The target was a CDC48 N-terminal subdomain domain-containing protein from Thermoproteaceae.

Target sequence: MSEGKPSESKPARKLLIPSFLTPSGIRPEEKRERRERRLRIRRRSDVDEGKAKMNPETMKELEIRDKVEVVLVGGGSRERRYVFTVIPSEDVPRNEVWCNEEEMRRLGVADNSIATVRAPRE

Starting nanobody, numbered sequentially: EVQLVESGGGLVQAGGSLRLFCAASGFTVSYYSMAWLRQAPGKRREWVALITSSGSTYYADSVKDRFTISRDNAKNTVSLQMNSLKPEDTAIYFCARNLTREVDLWGQGTQVTVSS

Predicted structure:
Amino acid sequence: MSEGKPSESKPARKLLIPSFLTPSGIRPEEKRERRERRLRIRRRSDVDEGKAKMNPETMKELEIRDKVEVVLVGGGSRERRYVFTVIPSEDVPRNEVWCNEEEMRRLGVADNSIATVRAPRE
Amino acid sequence: EVQLVESGGGLVQAGGSLRLFCAASGFTVSYYSMAWLRQAPGKRREWVALITSSGSTYYADSVKDRFTISRDNAKNTVSLQMNSLKPEDTAIYFCARNLTREVDLWGQGTQVTVSS
Repeated sequence: MSEGKPSESKPARKLLIPSFLTPSGIRPEEKRERRERRLRIRRRSDVDEGKAKMNPETMKELEIRDKVEVVLVGGGSRERRYVFTVIPSEDVPRNEVWCNEEEMRRLGVADNSIATVRAPRE
Repeated sequence: EVQLVESGGGLVQAGGSLRLFCAASGFTVSYYSMAWLRQAPGKRREWVALITSSGSTYYADSVKDRFTISRDNAKNTVSLQMNSLKPEDTAIYFCARNLTREVDLWGQGTQVTVSS
């Protein structure tokens, strides 16, 4: 359902997919004001360096397609920003982002650290 | 840059075969559900075939047993083998990447024309 104003209504693009693959209740239209979210970092050995795994629904909600920016505030309040290639995975809980264990250790990022996650700027 | 590029379209006589290819760059096809869709003149775009990240395949009833979708992970490509082509298969064929059952990346399409 769209909340668009009458003068700016654009038809949503819907594709016919097999009926057994169509979940009921798809709601692709959400407010676009939130493009970032605070997520829990999990350090995982099954994520390659330079990559991050994310839940596909979270990727969709944050308009993250292929790369993700992870922003952390370290000691001394200094902000650290990292960009990873994102891999969609249904195994990842919506409130988490999975990152390579050795990479996070090298960067001084503890397991269960909270980070701001968003699509990178250009 | 993330993109999909289709190839292999052309003119073929009814009863013939064609193989379409979709080359992906900037992402790994095996992490996504990938699909072929088609659009005939004056018609809405319709799905044709789907291959999930796990490798399961699905087909529209109109092409079942005639078309086969497959994936080559080493070449990062998806293909559509089309056999026993009919004039009603005439359309522009699009490769698509799907996330949560919505297409989030399209190719430019390749024309398939089946003459009677």

Every structure and binding outcome here was predicted by computation, not measured.

## Arg101→Lys

Here was the deal with Arg101→Lys: the mutant was predicted to bind about as well as the starting design, its parent. In CDR3, arginine had rested against the target's Leu21, while lysine only grazed Phe20 and Thr22 in a shifted pose. The Leu21 contact seemed dispensable, and the parent stayed.

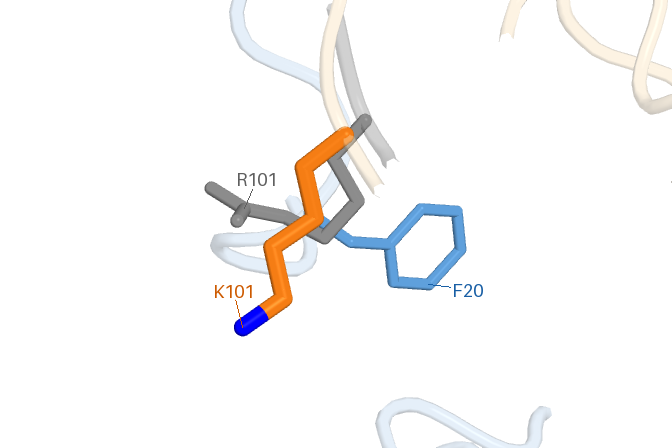
Arg101→Lys near the target's Phe20, with the old binder overlaid on the new pose: old side chain gray, new one orange, target residues blue. The close-ups each come from a single predicted structure, whose polar contacts are dashed; the discussion ignores those that don't recur across predictions.

## Tyr31→Asp

When Tyr31→Asp was introduced, predicted binding weakened. This CDR1 tyrosine had lain against the target's Ile87 and Pro88, and the mutant could not be placed with confidence. A charged carboxylate probably suited that nonpolar patch poorly, and the edit was dropped.

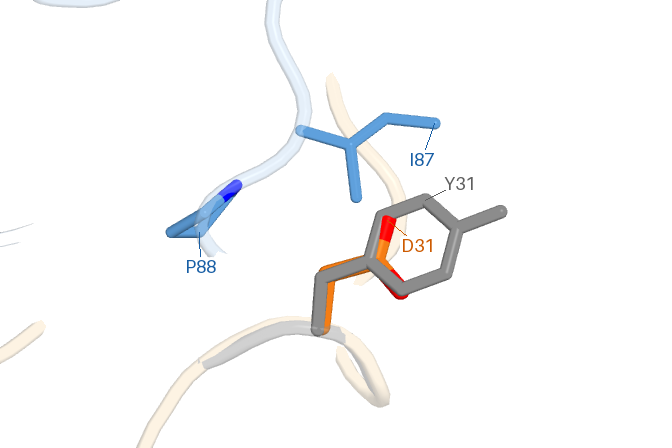
Tyr31→Asp overlaid on the parent's pose, beside the target's Ile87 and Pro88.

## Tyr32→His

Owing to Tyr32→His, the modelled complex weakened. This neighboring CDR1 tyrosine had also covered the target's Pro88. Histidine gave no reliable pose, perhaps because its smaller, more polar ring made a poorer cover. Tyrosine stayed.

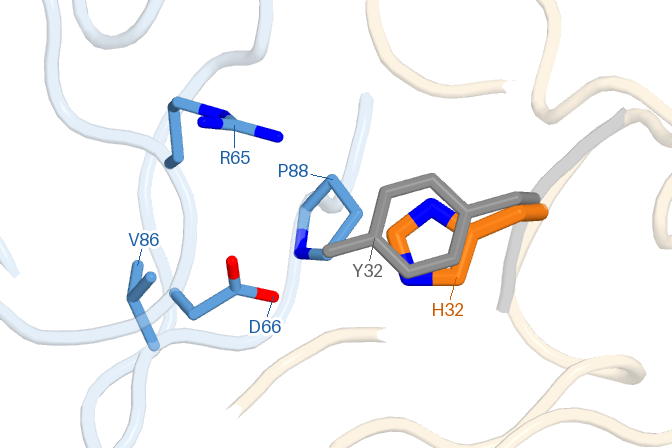
Tyr32→His overlaid on the parent's pose, near the target's Arg65, Asp66, Val86 and Pro88.

## Thr28→Glu

Applied to the binder, Thr28→Glu was predicted to be beneficial. The CDR1 threonine had made no consistent contact, but as the pose shifted, the longer glutamate just reached the target's Lys51. Opposite charges may have helped even at that range. This mutant became the parent.

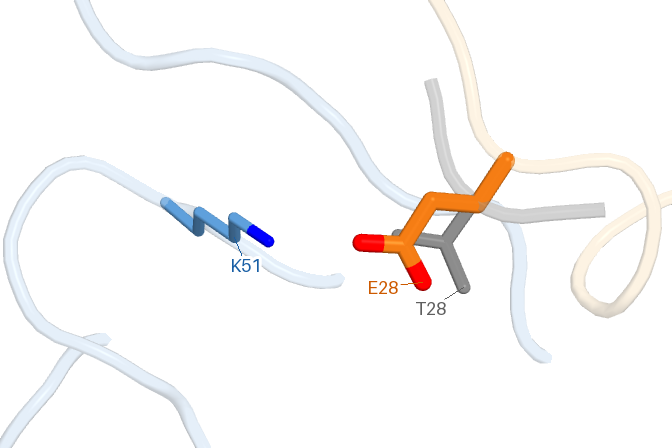
Thr28→Glu beside the target's Lys51.

## Glu102→Tyr

With Glu102→Tyr, the predicted result was a large loss of binding. The CDR3 glutamate had formed a salt bridge with Lys60 on a target helix, which neutral tyrosine could not reproduce. No dependable pose emerged, suggesting that the charge pair was an anchor. The edit was discarded.

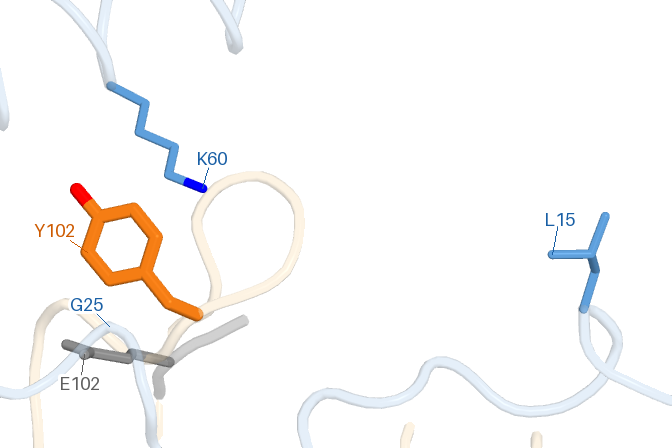
Glu102→Tyr with the target's Leu15, Gly25 and Lys60.

## Arg97→Lys

After Arg97→Lys, the binder was predicted to bind far more loosely. The CDR3 arginine had made a salt bridge with the target's Asp66, despite the like charge of the target's Arg65 nearby. Lysine preserved the charge, yet left the pose uncertain. Arginine's reach and broad hydrogen-bonding tip probably mattered too, and it was retained.

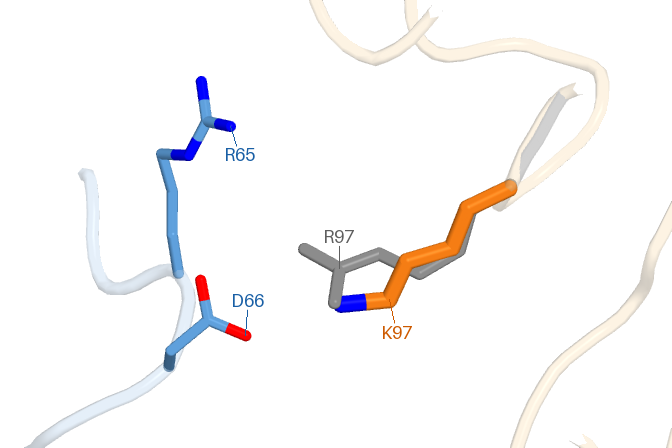
Arg97→Lys overlaid on the parent's pose, beside the target's Arg65 and Asp66.

## Arg101→Gln

The story with Arg101→Gln was that predicted binding stayed about the same. In this parent, arginine only brushed the target's Thr22 and Glu57. The pose moved, and glutamine formed backbone hydrogen bonds with the target's Ser19. These brought no evident gain, perhaps because they merely replaced bonds to water. The parent stood.

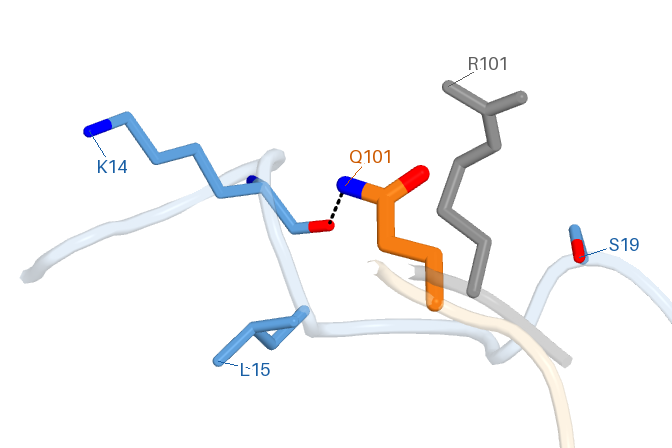
Arg101→Gln near the target's Lys14, Leu15 and Ser19, with the old binder overlaid on the new pose.

## Thr100→Val

When Thr100→Val was introduced, predicted binding improved. The CDR3 threonine had sat against the target's Pro56 and Glu57. In an adjusted pose, valine kept both contacts, leaned on the target's Lys60 and hydrogen-bonded to it through the backbone. Trading a hydroxyl for a methyl probably suited the proline ring and the carbon stretches of these helix side chains. The edit was carried forward.

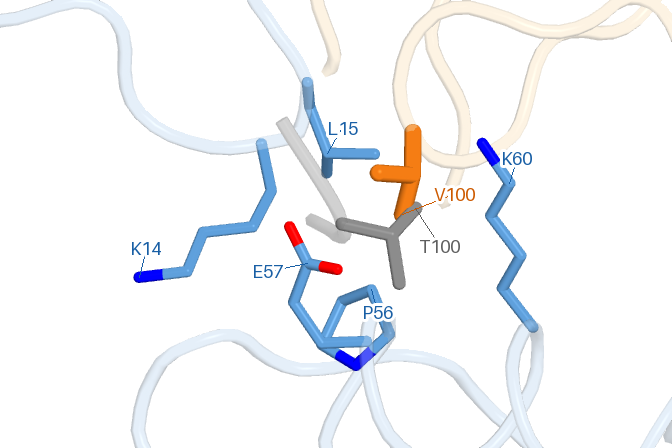
Thr100→Val with the target's Lys14, Leu15, Pro56, Glu57 and Lys60.

## Tyr31→Asp in the Val100 parent

Owing to Tyr31→Asp, the modelled complex weakened sharply. Tyrosine had still been covering the target's Ile87 and Pro88, and aspartate again gave no trustworthy pose. The cost of stripping water from a charge beside nonpolar residues remained a plausible cause. The parent was unchanged.

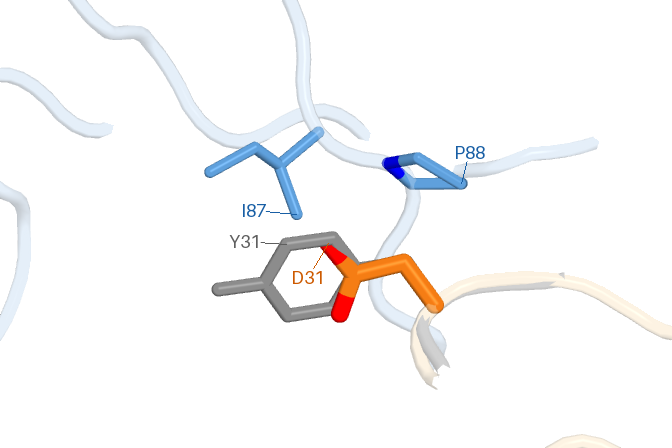
Tyr31→Asp overlaid on the Val100 parent's pose, beside the target's Ile87 and Pro88.

## Tyr32→Phe

Applied to this parent, Tyr32→Phe was predicted to be detrimental. Phenylalanine still touched the target's Pro88, but the pose shifted and the binder's framework Trp47 lost contact with the target's Pro18. The missing hydroxyl may have helped position the binder, although the contacts showed no bond to it. The edit was set aside.

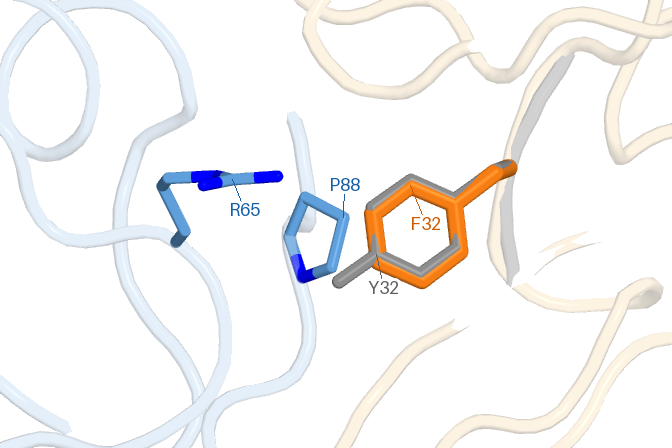
Tyr32→Phe near the target's Arg65 and Pro88, with the old binder overlaid on the new pose.

## Leu99→Glu

With Leu99→Glu, the predicted result was a steep loss of binding. This CDR3 leucine had nestled among the target's Pro56, Met59 and Pro88. Glutamate yielded no confident placement, probably because it brought a charge into that hydrophobic cluster. Leucine stayed.

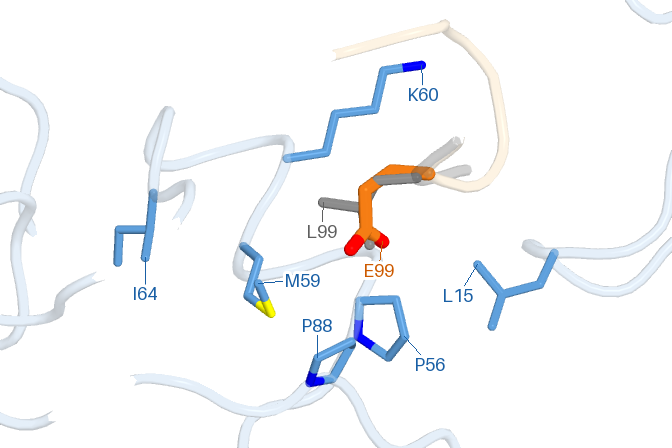
Leu99→Glu overlaid on the parent's pose, among the target's Leu15, Pro56, Met59, Lys60, Ile64 and Pro88.

## Tyr32→Trp

After Tyr32→Trp, the binder was predicted to bind more tightly. Tryptophan kept the contact with the target's Pro88 while the pose rearranged. The binder's Glu28 gained a salt bridge with the target's Lys51, and its Leu99 reached the target's Lys60, although both Tyr31 and Leu99 of the binder left Pro88.

Since histidine and phenylalanine had fared worse than tyrosine, a ring alone seemed insufficient. A larger one may have seated the binder better. This mutant became the parent.

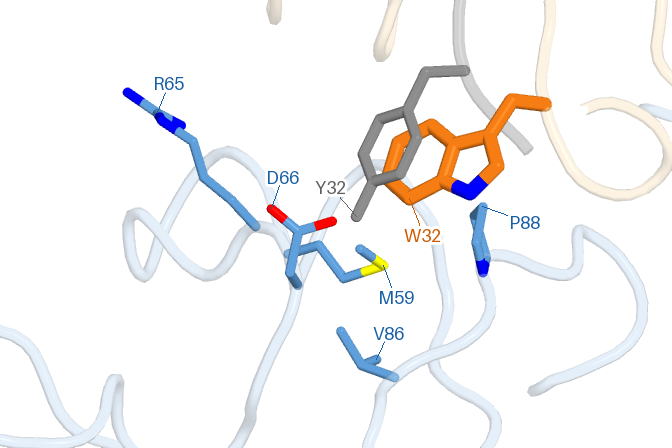
Tyr32→Trp with the target's Met59, Arg65, Asp66, Val86 and Pro88.

## Tyr58→Asn, Arg101→Lys and Asp104→Gln

Here was the deal with Tyr58→Asn, Arg101→Lys and Asp104→Gln together: the mutant was predicted to bind better. CDR2's Tyr58 had originally touched the target's Pro18 and Phe20, but by now neither it nor asparagine made a lasting contact. Arg101 had skimmed the target's Ser19, while lysine held nothing steadily. In CDR3, Asp104 had only grazed the target's Arg65, whereas Gln104 made a backbone hydrogen bond to it, as aspartate had in the starting design.

The pose also shifted, bringing the binder's Trp32 onto the target's Met59 and its Leu99 back onto the target's Pro88. That fuller packing may have helped, but no single edit could be credited. All three were carried forward.

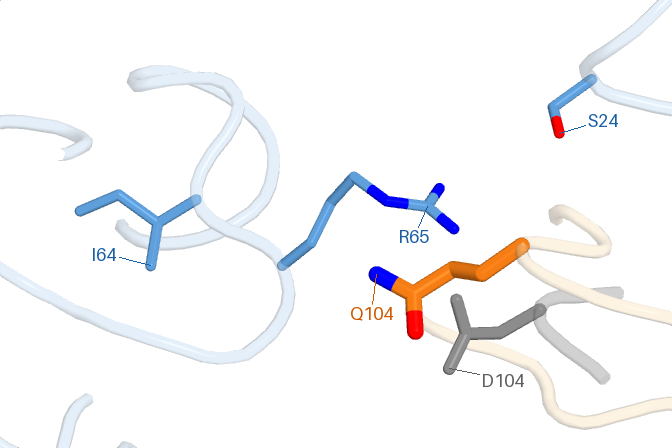
Asp104→Gln with the target's Ser24, Ile64 and Arg65.

## Leu50→Phe

When Leu50→Phe was introduced, predicted binding stayed about the same. Neither side chain at this CDR2 position consistently reached the target, though the pose moved. The extra bulk apparently had nothing to grip, and the parent stayed.

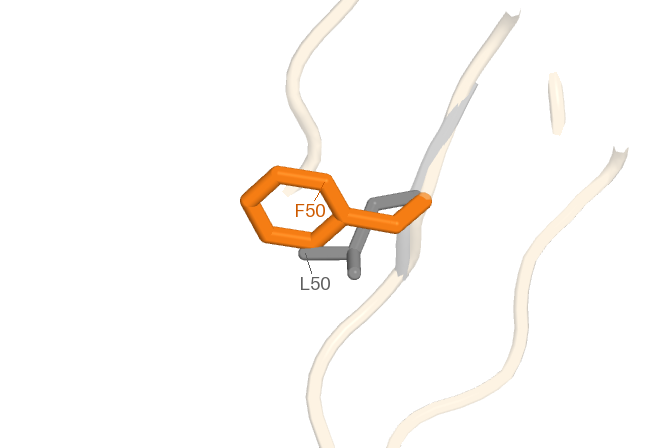
Leu50→Phe, with the old binder overlaid on the new pose and no target residue close enough to draw.

## Tyr31→Asn

With Tyr31→Asn, the modelled complex held about as before. Tyrosine now touched only the target's Ile87, and asparagine kept that contact in a shifted pose that brought the binder's Arg97 near the target's Arg65. The ring therefore seemed optional here. Aspartate's charge might explain its poorer showing, though it was tested in parents where Tyr31 also covered Pro88. The edit was not kept.

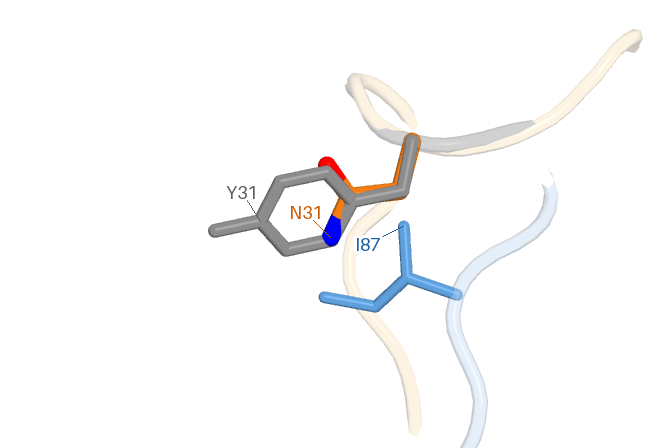
Tyr31→Asn beside the target's Ile87, with the old binder overlaid on the new pose.

## Leu99→Phe

Applied to the binder, Leu99→Phe was predicted to be detrimental. Like leucine, phenylalanine touched the target's Pro56, Met59, Lys60 and Pro88, but the binder adopted a different pose. The contacts alone did not explain the loss; the rigid ring may have fitted less comfortably. Leucine was retained.

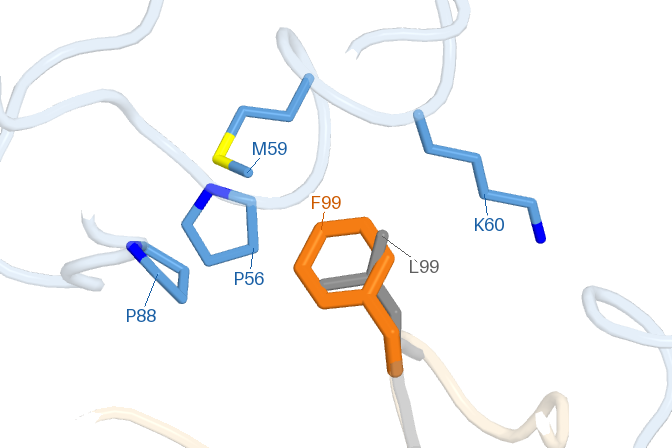
Leu99→Phe among the target's Pro56, Met59, Lys60 and Pro88, with the old binder overlaid on the new pose.

## What the predictions favored

The best design carried Thr28→Glu, Tyr32→Trp, Tyr58→Asn, Thr100→Val, Arg101→Lys and Asp104→Gln. It had a confidently modelled interface and was predicted to bind far better than the starting nanobody.

Final sequence: EVQLVESGGGLVQAGGSLRLFCAASGFEVSYWSMAWLRQAPGKRREWVALITSSGSTNYADSVKDRFTISRDNAKNTVSLQMNSLKPEDTAIYFCARNLVKEVQLWGQGTQVTVSS

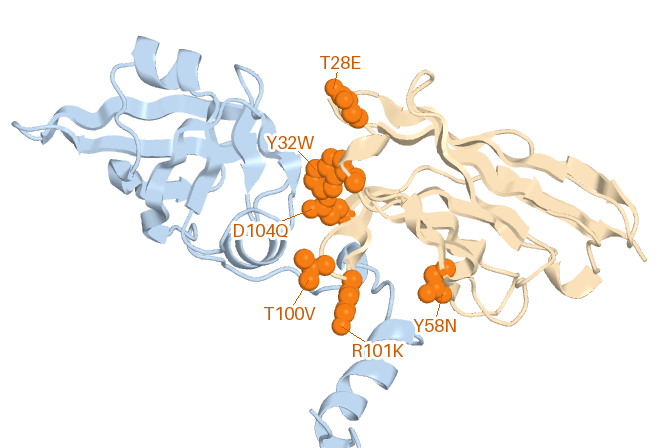
The final complex, with the target pale blue, the binder pale orange and side chains that differ from the start as orange spheres.

The predictions favored a binder whose CDR1 and CDR3 covered the target's Pro56, Met59 and Pro88 with well-fitted nonpolar side chains: a large tryptophan at 32, a branched leucine at 99 and a compact valine at 100. Around that core, they favored three salt bridges, from the binder's Glu28, Arg97 and Glu102 to the target's Lys51, Asp66 and Lys60, respectively. The binder's Arg97 and Gln104 also hydrogen-bonded to the target's Arg65, and its framework Val2 rested on Asp66.

Binder positions 50 and 101 tolerated the edits tried, and 31 accepted neutral asparagine. The predictions argued against an acid at 31 or 99, histidine or phenylalanine at 32, phenylalanine at 99, tyrosine in place of Glu102, and even lysine in place of Arg97.